The target was the damage-inducible protein DinB from an alphaproteobacterium, and the binder was a minibinder of 64 residues built from three helices joined by loops. Every structure and every binding outcome described here was computed, and none was measured at the bench.

Target sequence: MSIAVGERILVKGIAMLTLPYRTLMHYKRWATNGLNAVIAENLDRLAADERVLVLRLLDHIQAVDEIFSHNLEARPHGYQAPRSAEIPSFDTLAGKARSTADWYADYADALRPEKVDEVIAFSFANGEPARMTRGEMLLHVAMHAAGHRGQVALLLQKNGIQPYPDRITDFLAAEDAGAQRQVNAEVTP

Starting design: MSEEEEELAKKLKKRLVRELVGIITEEKAKELAKEYVKKVDAEDPEEKLEKALEAIMKKYRGRY

Here is the predicted structure of the unmutated complex.
Amino acid sequence: MSIAVGERILVKGIAMLTLPYRTLMHYKRWATNGLNAVIAENLDRLAADERVLVLRLLDHIQAVDEIFSHNLEARPHGYQAPRSAEIPSFDTLAGKARSTADWYADYADALRPEKVDEVIAFSFANGEPARMTRGEMLLHVAMHAAGHRGQVALLLQKNGIQPYPDRITDFLAAEDAGAQRQVNAEVTP
Amino acid sequence: MSEEEEELAKKLKKRLVRELVGIITEEKAKELAKEYVKKVDAEDPEEKLEKALEAIMKKYRGRY
Repeated sequence: MSIAVGERILVKGIAMLTLPYRTLMHYKRWATNGLNAVIAENLDRLAADERVLVLRLLDHIQAVDEIFSHNLEARPHGYQAPRSAEIPSFDTLAGKARSTADWYADYADALRPEKVDEVIAFSFANGEPARMTRGEMLLHVAMHAAGHRGQVALLLQKNGIQPYPDRITDFLAAEDAGAQRQVNAEVTP
Repeated sequence: MSEEEEELAKKLKKRLVRELVGIITEEKAKELAKEYVKKVDAEDPEEKLEKALEAIMKKYRGRY
């Protein structure tokens, strides 16, 4: 019998070898959706020029995420630079970010331990040849996005908008609270 | 630098600050804008702006 609390500790031993990548991609999704929810509620409070900067940063995150997701699957992508030529609307960016974050979470959940160190040969958007392991590619997209989310959060803060609590420790606390609610709901009086 | 080139460099600098947010400083954007406005060969000001922007973007987008 699996206990809902600590579920990832009790799930198959091989899942422990990929746990850091699964945690990072699930955190990335949580942080991405949380940030975009704050932006959605406060978009009209940003000065016009700062709104453009926020959208450009979100687009840059999304472009890099898509470049790497396609390279992880050896699929072609349409990017000639790590950005869109025209800055998309926020609604477009938020929708794409949700879909791409779901893809990375699913990818990490399915990642087999022996594939983590598999080298992928691809080209960077600037045409330079690249060789990275799958694990390195996941580390890159997680850390790259986190840095730029911080830049977006600073722009929000400067406009009097409370930033999303974008820390992995807050993500883990939210996970623990959710797991505890699930355990409580399943207990029959 | 001609008045037309100076005006184009101001437009290019503004574009660079936007397009390379988080990557280059405003001071560096100003420097590049002045350099590349002189460097790119195009008759139409709008075409000149876009070619200069593209050349700079290739240089500063990094390894992605």

The starting design had no trustworthy placement on DinB: the model gave a pose, but not one firm enough to say which residues met. It was the first "best design so far", and each new design was compared with whichever design held that place.

The first design carried four substitutions: leucine in place of Glu19 on the binder's first helix, serine in place of Glu54 on its third, and arginine in place of Gly62 and isoleucine in place of Arg63 in the tail. It was predicted to bind worse, so the starting design stayed the best. Neither version had a dependable pose, so no contact explains the drop.

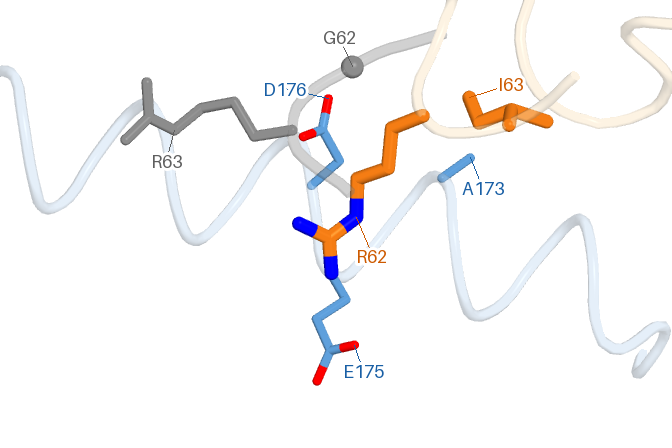
Close-up of arginine in place of Gly62 and isoleucine in place of Arg63, with the old binder laid onto the new pose: old side chains gray, new ones orange, and target residues Ala173, Glu175 and Asp176 blue. The close-ups each come from a single predicted structure, whose polar contacts are dashed; only those that persist from model to model count as bonds in the text.

The next design put lysine in place of both Arg18 and Glu19, neighbors on the first helix. It ranked lower, and the starting design was kept. Position 18 kept its positive charge while position 19 went from negative to positive. That reversal may have hurt, though without a reliable pose the partner residues were unknown.

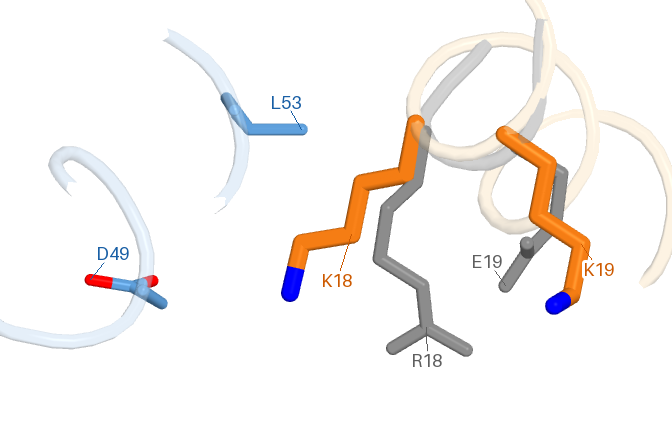
Close-up of lysine in place of Arg18 and of Glu19, with the old binder laid onto the new pose and target residues Asp49 and Leu53 drawn.

Histidine in place of Gly22, in the loop after the first helix, was then paired with phenylalanine in place of Arg63. The pair was computed to be unfavorable, and the best design so far did not change. Both residues became larger and one charge was lost, but with the placement still unsettled the cause stayed open.

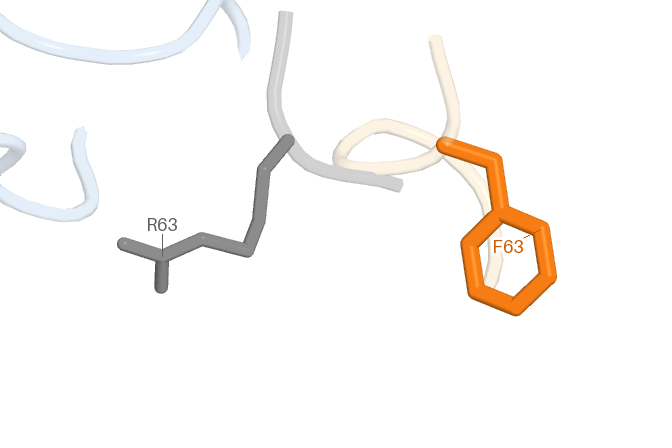
Close-up of phenylalanine in place of Arg63, with the old binder laid onto the new pose; no target residue is close enough to be drawn.

Another design combined aspartate in place of Glu4, Arg18 and Val21 with phenylalanine in place of Arg61, near the end of the third helix. It was predicted to bind more weakly than the starting design, which remained the reference. Two arginines were gone and a nonpolar valine had become charged, but the four changes could not be told apart.

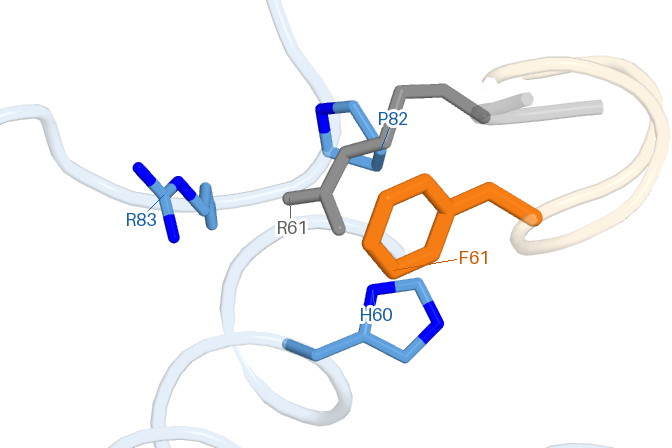
Close-up of phenylalanine in place of Arg61, with target residues His60, Pro82 and Arg83 drawn.

Phenylalanine in place of Glu19 came next, together with histidine in place of Arg61. The design was predicted to bind about as well as the starting design, which was kept. Any effects of the two substitutions may have been small or may have offset each other; no confident contacts were available to decide.

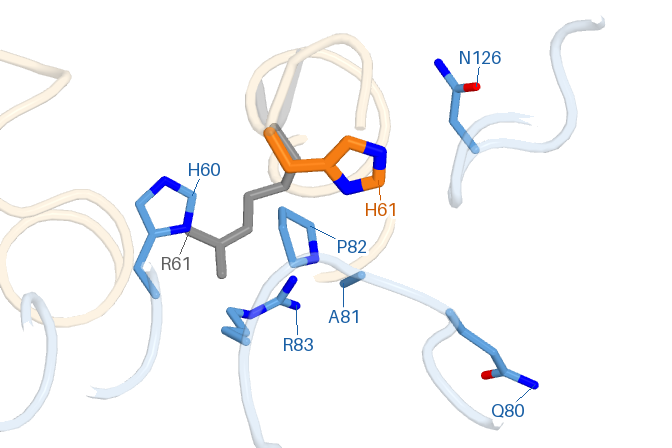
Close-up of histidine in place of Arg61, with target residues His60, Gln80, Ala81, Pro82, Arg83 and Asn126 drawn.

Serine in place of Glu19 was tested alone. By itself it was predicted to diminish binding, and the starting design was retained. Serine is small and uncharged, so the loss hints that the acid at position 19 was useful, although no firm contact yet showed with what.

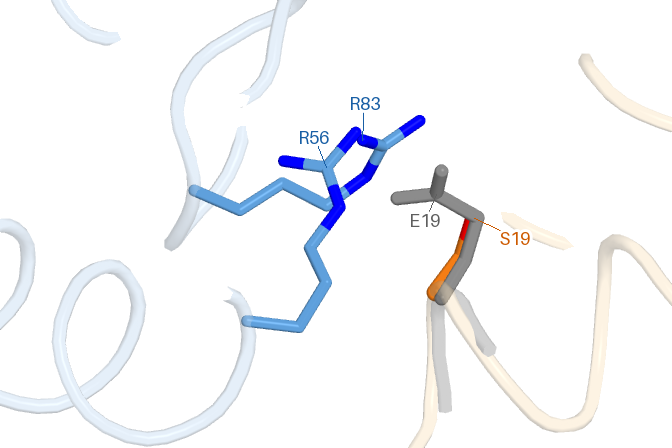
Close-up of serine in place of Glu19, with target residues Arg56 and Arg83 drawn.

Four substitutions followed: phenylalanine in place of Arg15, aspartate in place of Arg18, aspartate in place of Val21, and phenylalanine in place of Arg61. This design also ranked lower than the starting design, which stayed in place. It shared three of its changes with an earlier weaker design, and again there was no reliable contact on which to rest an explanation.

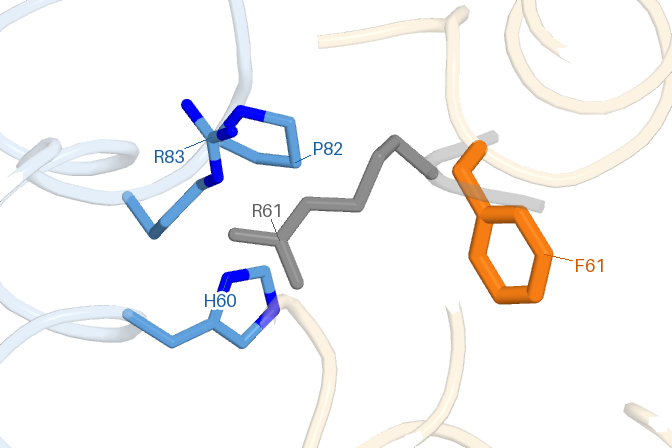
Close-up of phenylalanine in place of Arg61, with target residues His60, Pro82 and Arg83 drawn.

Phenylalanine in place of Tyr64, the last residue of the binder, was a single substitution. It made next to no difference to predicted binding, and the starting design was kept. The two side chains differ only by a hydroxyl group, so that group probably contributed little.

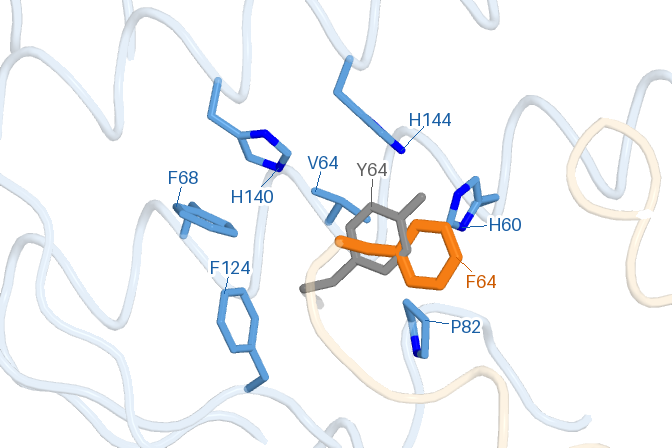
Close-up of phenylalanine in place of Tyr64, with target residues His60, Val64, Phe68, Pro82, Phe124, His140 and His144 drawn.

Valine in place of Arg18 was also made alone. It was predicted to bind far better and became the best design so far. The binder now had a confident pose, in which Val18 lay against the target's Val52, Leu53 and Arg56. A likely reason is that a nonpolar side chain suits Val52 and Leu53, whereas arginine would have brought a second positive charge close to Arg56.

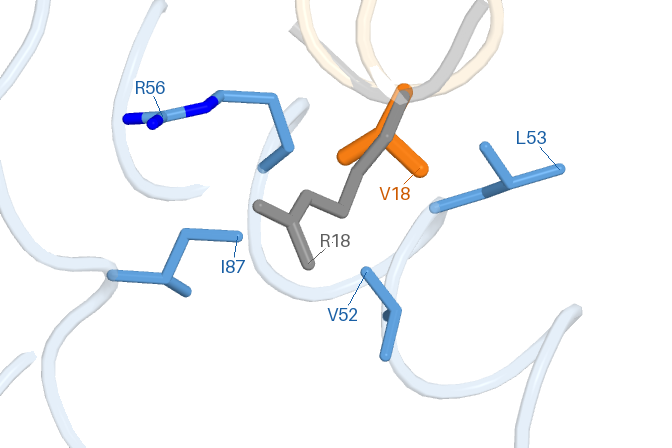
Close-up of valine in place of Arg18, with target residues Val52, Leu53, Arg56 and Ile87 drawn.

Asparagine in place of Tyr64 was tried on this new background. It was predicted to bind worse, and the Val18 design stayed the best. Tyr64 had rested against the target's His60, Val64, Pro82, His140 and His144. Asn64 formed hydrogen bonds to His60 and His144 but kept side-chain contact only with His60, Val64 and Pro82, while the binder's Arg61 left Gln80, Ala81 and Asn126 for His60. The new polar contacts probably did not repay the lost aromatic surface.

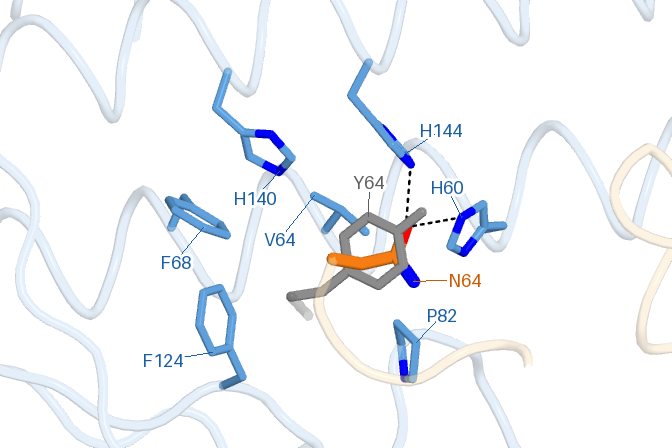
Close-up of asparagine in place of Tyr64, with target residues His60, Val64, Phe68, Pro82, Phe124, His140 and His144 drawn.

The following design had asparagine in place of Val18, serine in place of Val21, leucine in place of Arg61 and serine in place of Tyr64. It was computed to be strongly unfavorable, and the Val18 design was kept. The dependable pose disappeared, and with it the contacts of Val18 and Val21 with Leu53 and Arg56, those of Arg61 with the Gln80 to Pro82 loop, and those of Tyr64 with the histidines. Swapping nonpolar valines for polar residues probably contributed, but no single change can be blamed.

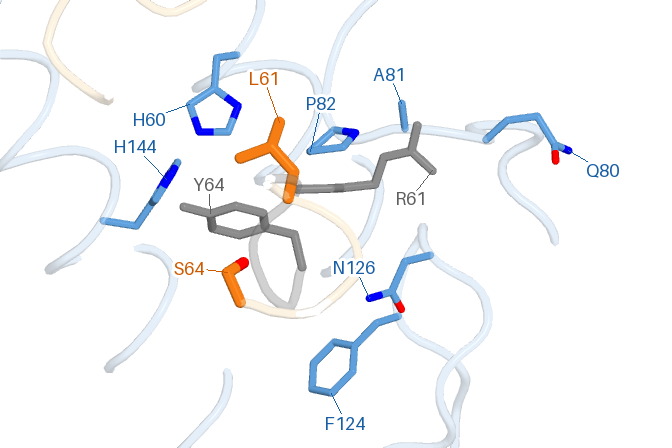
Close-up of serine in place of Tyr64 and leucine in place of Arg61, laid onto the earlier design's pose, with target residues His60, Gln80, Ala81, Pro82, Phe124, Asn126 and His144 drawn.

Arginine in place of Glu19 was next combined with phenylalanine in place of Met57, phenylalanine in place of Arg61 and glutamine in place of Tyr64. Predicted binding was far weaker, and the Val18 design remained the best. Glu19 had formed salt bridges with the target's Arg56 and Arg83; an arginine there would face two like charges, a probable part of the loss. The confident pose was gone, so the other three shares are unknown.

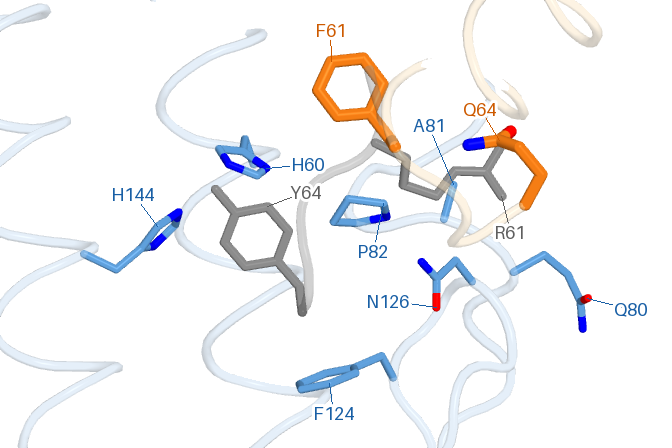
Close-up of glutamine in place of Tyr64 and phenylalanine in place of Arg61, laid onto the earlier design's pose, with target residues His60, Gln80, Ala81, Pro82, Phe124, Asn126 and His144 drawn.

Tyrosine in place of Glu19 and serine in place of Tyr64 formed the next pair. The design ranked lower, and the Val18 design held its place. No settled pose remained. Tyrosine lacks the negative charge that had paired with Arg56 and Arg83, and serine is much smaller than the aromatic ring it replaced; either loss could have mattered.

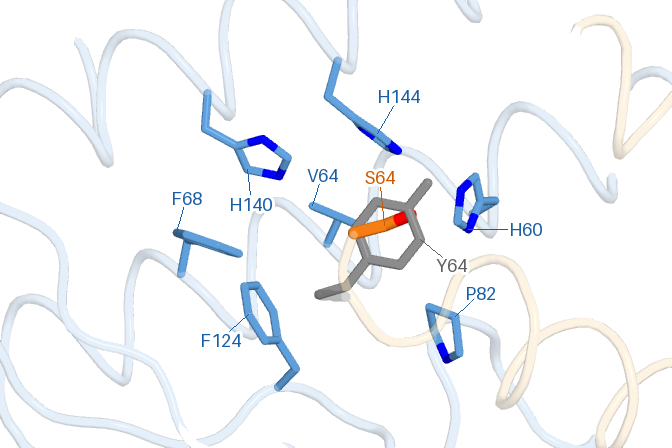
Close-up of serine in place of Tyr64, with target residues His60, Val64, Phe68, Pro82, Phe124, His140 and His144 drawn.

Aspartate in place of Glu19 was then joined by valine in place of Met57, leucine in place of Lys58 and asparagine in place of Tyr64. Together they were predicted to boost binding by a large margin, making this the best design so far. Asp19 kept both salt bridges, Val57 touched Ala81 and Arg83 only lightly, and Asn64 met His60 and His144. Leu58 settled against Ala81, Ala125 and Asn126, where Lys58 had made no lasting contact. That added nonpolar contact is a plausible source of the gain, but it was not isolated. Asparagine at position 64 had been unfavorable alone, so it is an unlikely source.

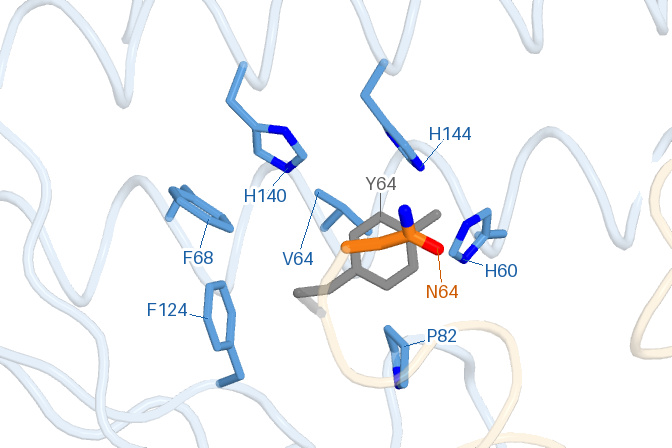
Close-up of asparagine in place of Tyr64, with target residues His60, Val64, Phe68, Pro82, Phe124, His140 and His144 drawn.

Glycine in place of Arg15 was paired with isoleucine in place of Gly22. The design was predicted to bind far worse, and the Leu58 design was kept. Arg15 had only grazed the target's Ala85, and Gly22 had only grazed Gln151, so the lost contacts seem too slight to explain so large a fall. Isoleucine's bulk at position 22 may have been hard to fit.

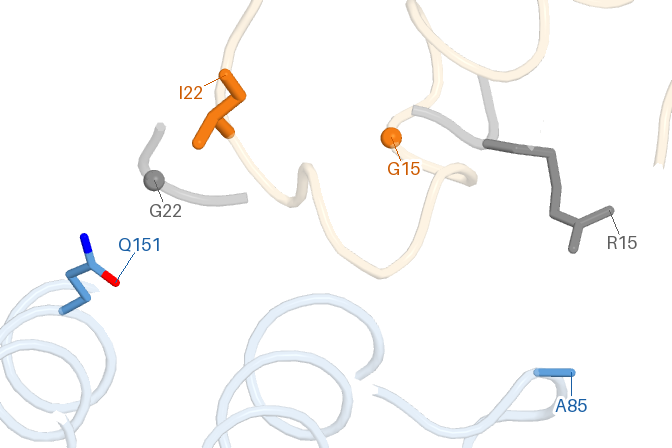
Close-up of glycine in place of Arg15 and isoleucine in place of Gly22, laid onto the earlier design's pose, with target residues Ala85 and Gln151 drawn.

Threonine in place of Val21 and isoleucine in place of Arg61 came together in another design. Predicted binding fell sharply, and the Leu58 design stayed the best. Val21 had nestled against Leu53, Arg56 and Leu57, while Arg61 had held His60 by a hydrogen bond and also touched Pro82. The confident pose was lost. Threonine is more polar than valine and isoleucine cannot form that side-chain hydrogen bond, so both changes are suspects.

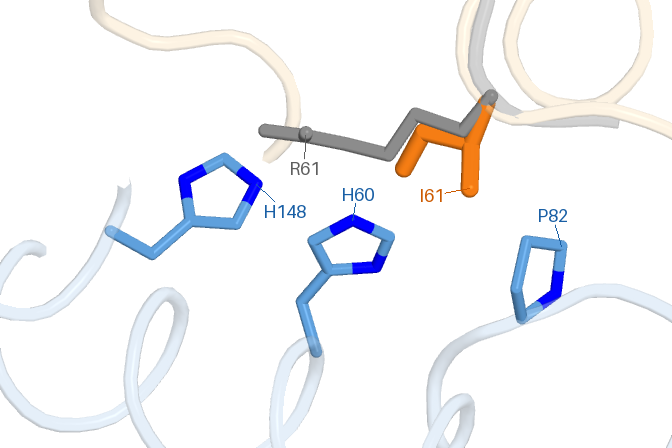
Close-up of isoleucine in place of Arg61, laid onto the earlier design's pose, with target residues His60, Pro82 and His148 drawn.

A further design had isoleucine in place of Leu53, proline in place of Glu54, isoleucine in place of Arg61 and alanine in place of Gly62. It was predicted to bind more weakly, and the Leu58 design was carried on. Here the pose survived. Ile61 still touched His60 and Pro82 but lost the hydrogen bond to His60, which may account for part of the decline. Ala62 kept its backbone link to Ala125 but not the one to Asn126, and residues 53 and 54 made only faint contacts.

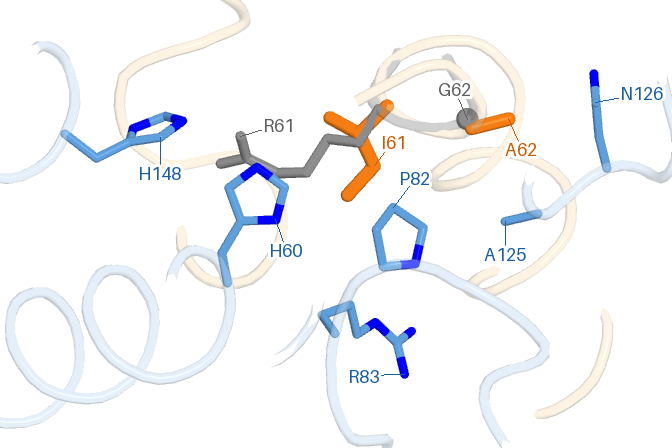
Close-up of alanine in place of Gly62 and isoleucine in place of Arg61, with target residues His60, Pro82, Arg83, Ala125, Asn126 and His148 drawn.

Glutamine in place of Leu53 and lysine in place of Glu54 were introduced together. The pair was predicted to bind better and replaced the Leu58 design as the best. Gln53 touched Arg83 as lightly as Leu53 had. Lys54 gained a hydrogen bond and closer contact with the target's Gln80, where Glu54 had only brushed past, and Asp19 and Val57 pressed more closely on Arg83. Lysine's longer side chain probably helped it reach Gln80, though the two substitutions were not separated.

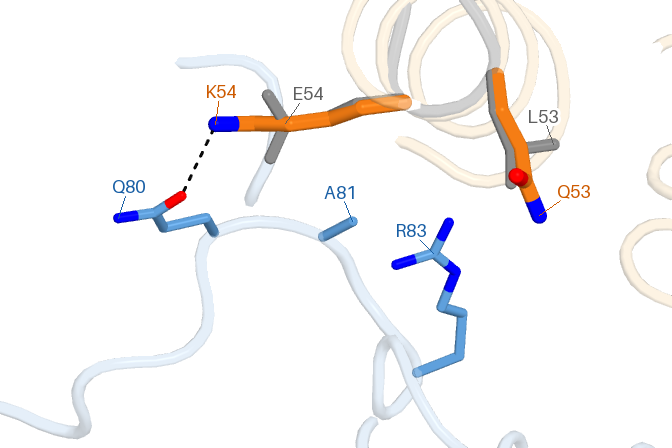
Close-up of lysine in place of Glu54 and glutamine in place of Leu53, with target residues Gln80, Ala81 and Arg83 drawn.

That last design was the best overall, and it was predicted to bind far better than the starting design. It carried Val18, Asp19, Gln53, Lys54, Val57, Leu58 and Asn64.

Final design: MSEEEEELAKKLKKRLVVDLVGIITEEKAKELAKEYVKKVDAEDPEEKLEKAQKAIVLKYRGRN

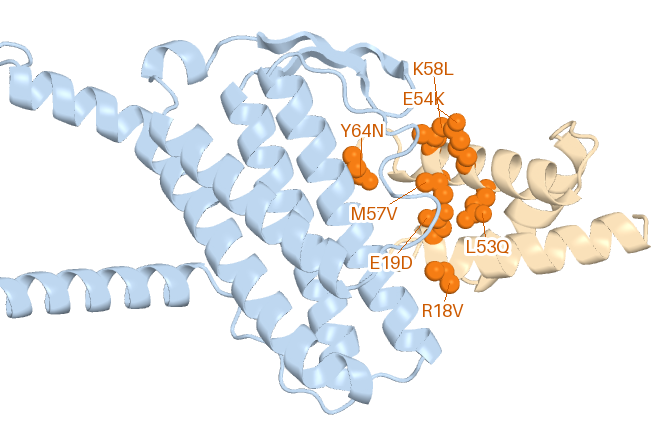
The whole final complex, with the target pale blue, the binder pale orange, and the side chains that differ from the start shown as orange spheres.

The predictions favor a binder that sets a small nonpolar patch against DinB's Val52, Leu53 and Leu57 and surrounds it with well-matched charges. Position 18 carries the clearest lesson: valine alone brought a large predicted gain, while designs with lysine, aspartate or asparagine there all ranked lower, though always with other changes. Position 21 also seems to want valine, since every design with a polar or charged residue there did worse, again in company.

Position 19 is best kept acidic, to pair with the target's Arg56 and Arg83. Serine alone was unfavorable there, and no other uncharged or positive residue brought a gain. Arginine at position 61 is worth keeping for His60 and Pro82, as none of its replacements improved a design. Arg63 finished beside Phe124 and in a salt bridge with Glu128, and both designs that replaced it ranked lower.

Leucine at position 58 and lysine at position 54 look useful against the Gln80 to Ala81 and Ala125 to Asn126 loops, but each arrived with other changes. Glycine is the safer choice at positions 22 and 62, where the backbone meets Gln151 and the Ala125 to Asn126 loop. Position 64 remains unsettled: tyrosine was better than asparagine when that change was tested alone, yet the best design carries asparagine, so restoring an aromatic residue there would be a sensible test. The main things to avoid are positive charge facing Arg56 and Arg83, and polar residues against the nonpolar patch.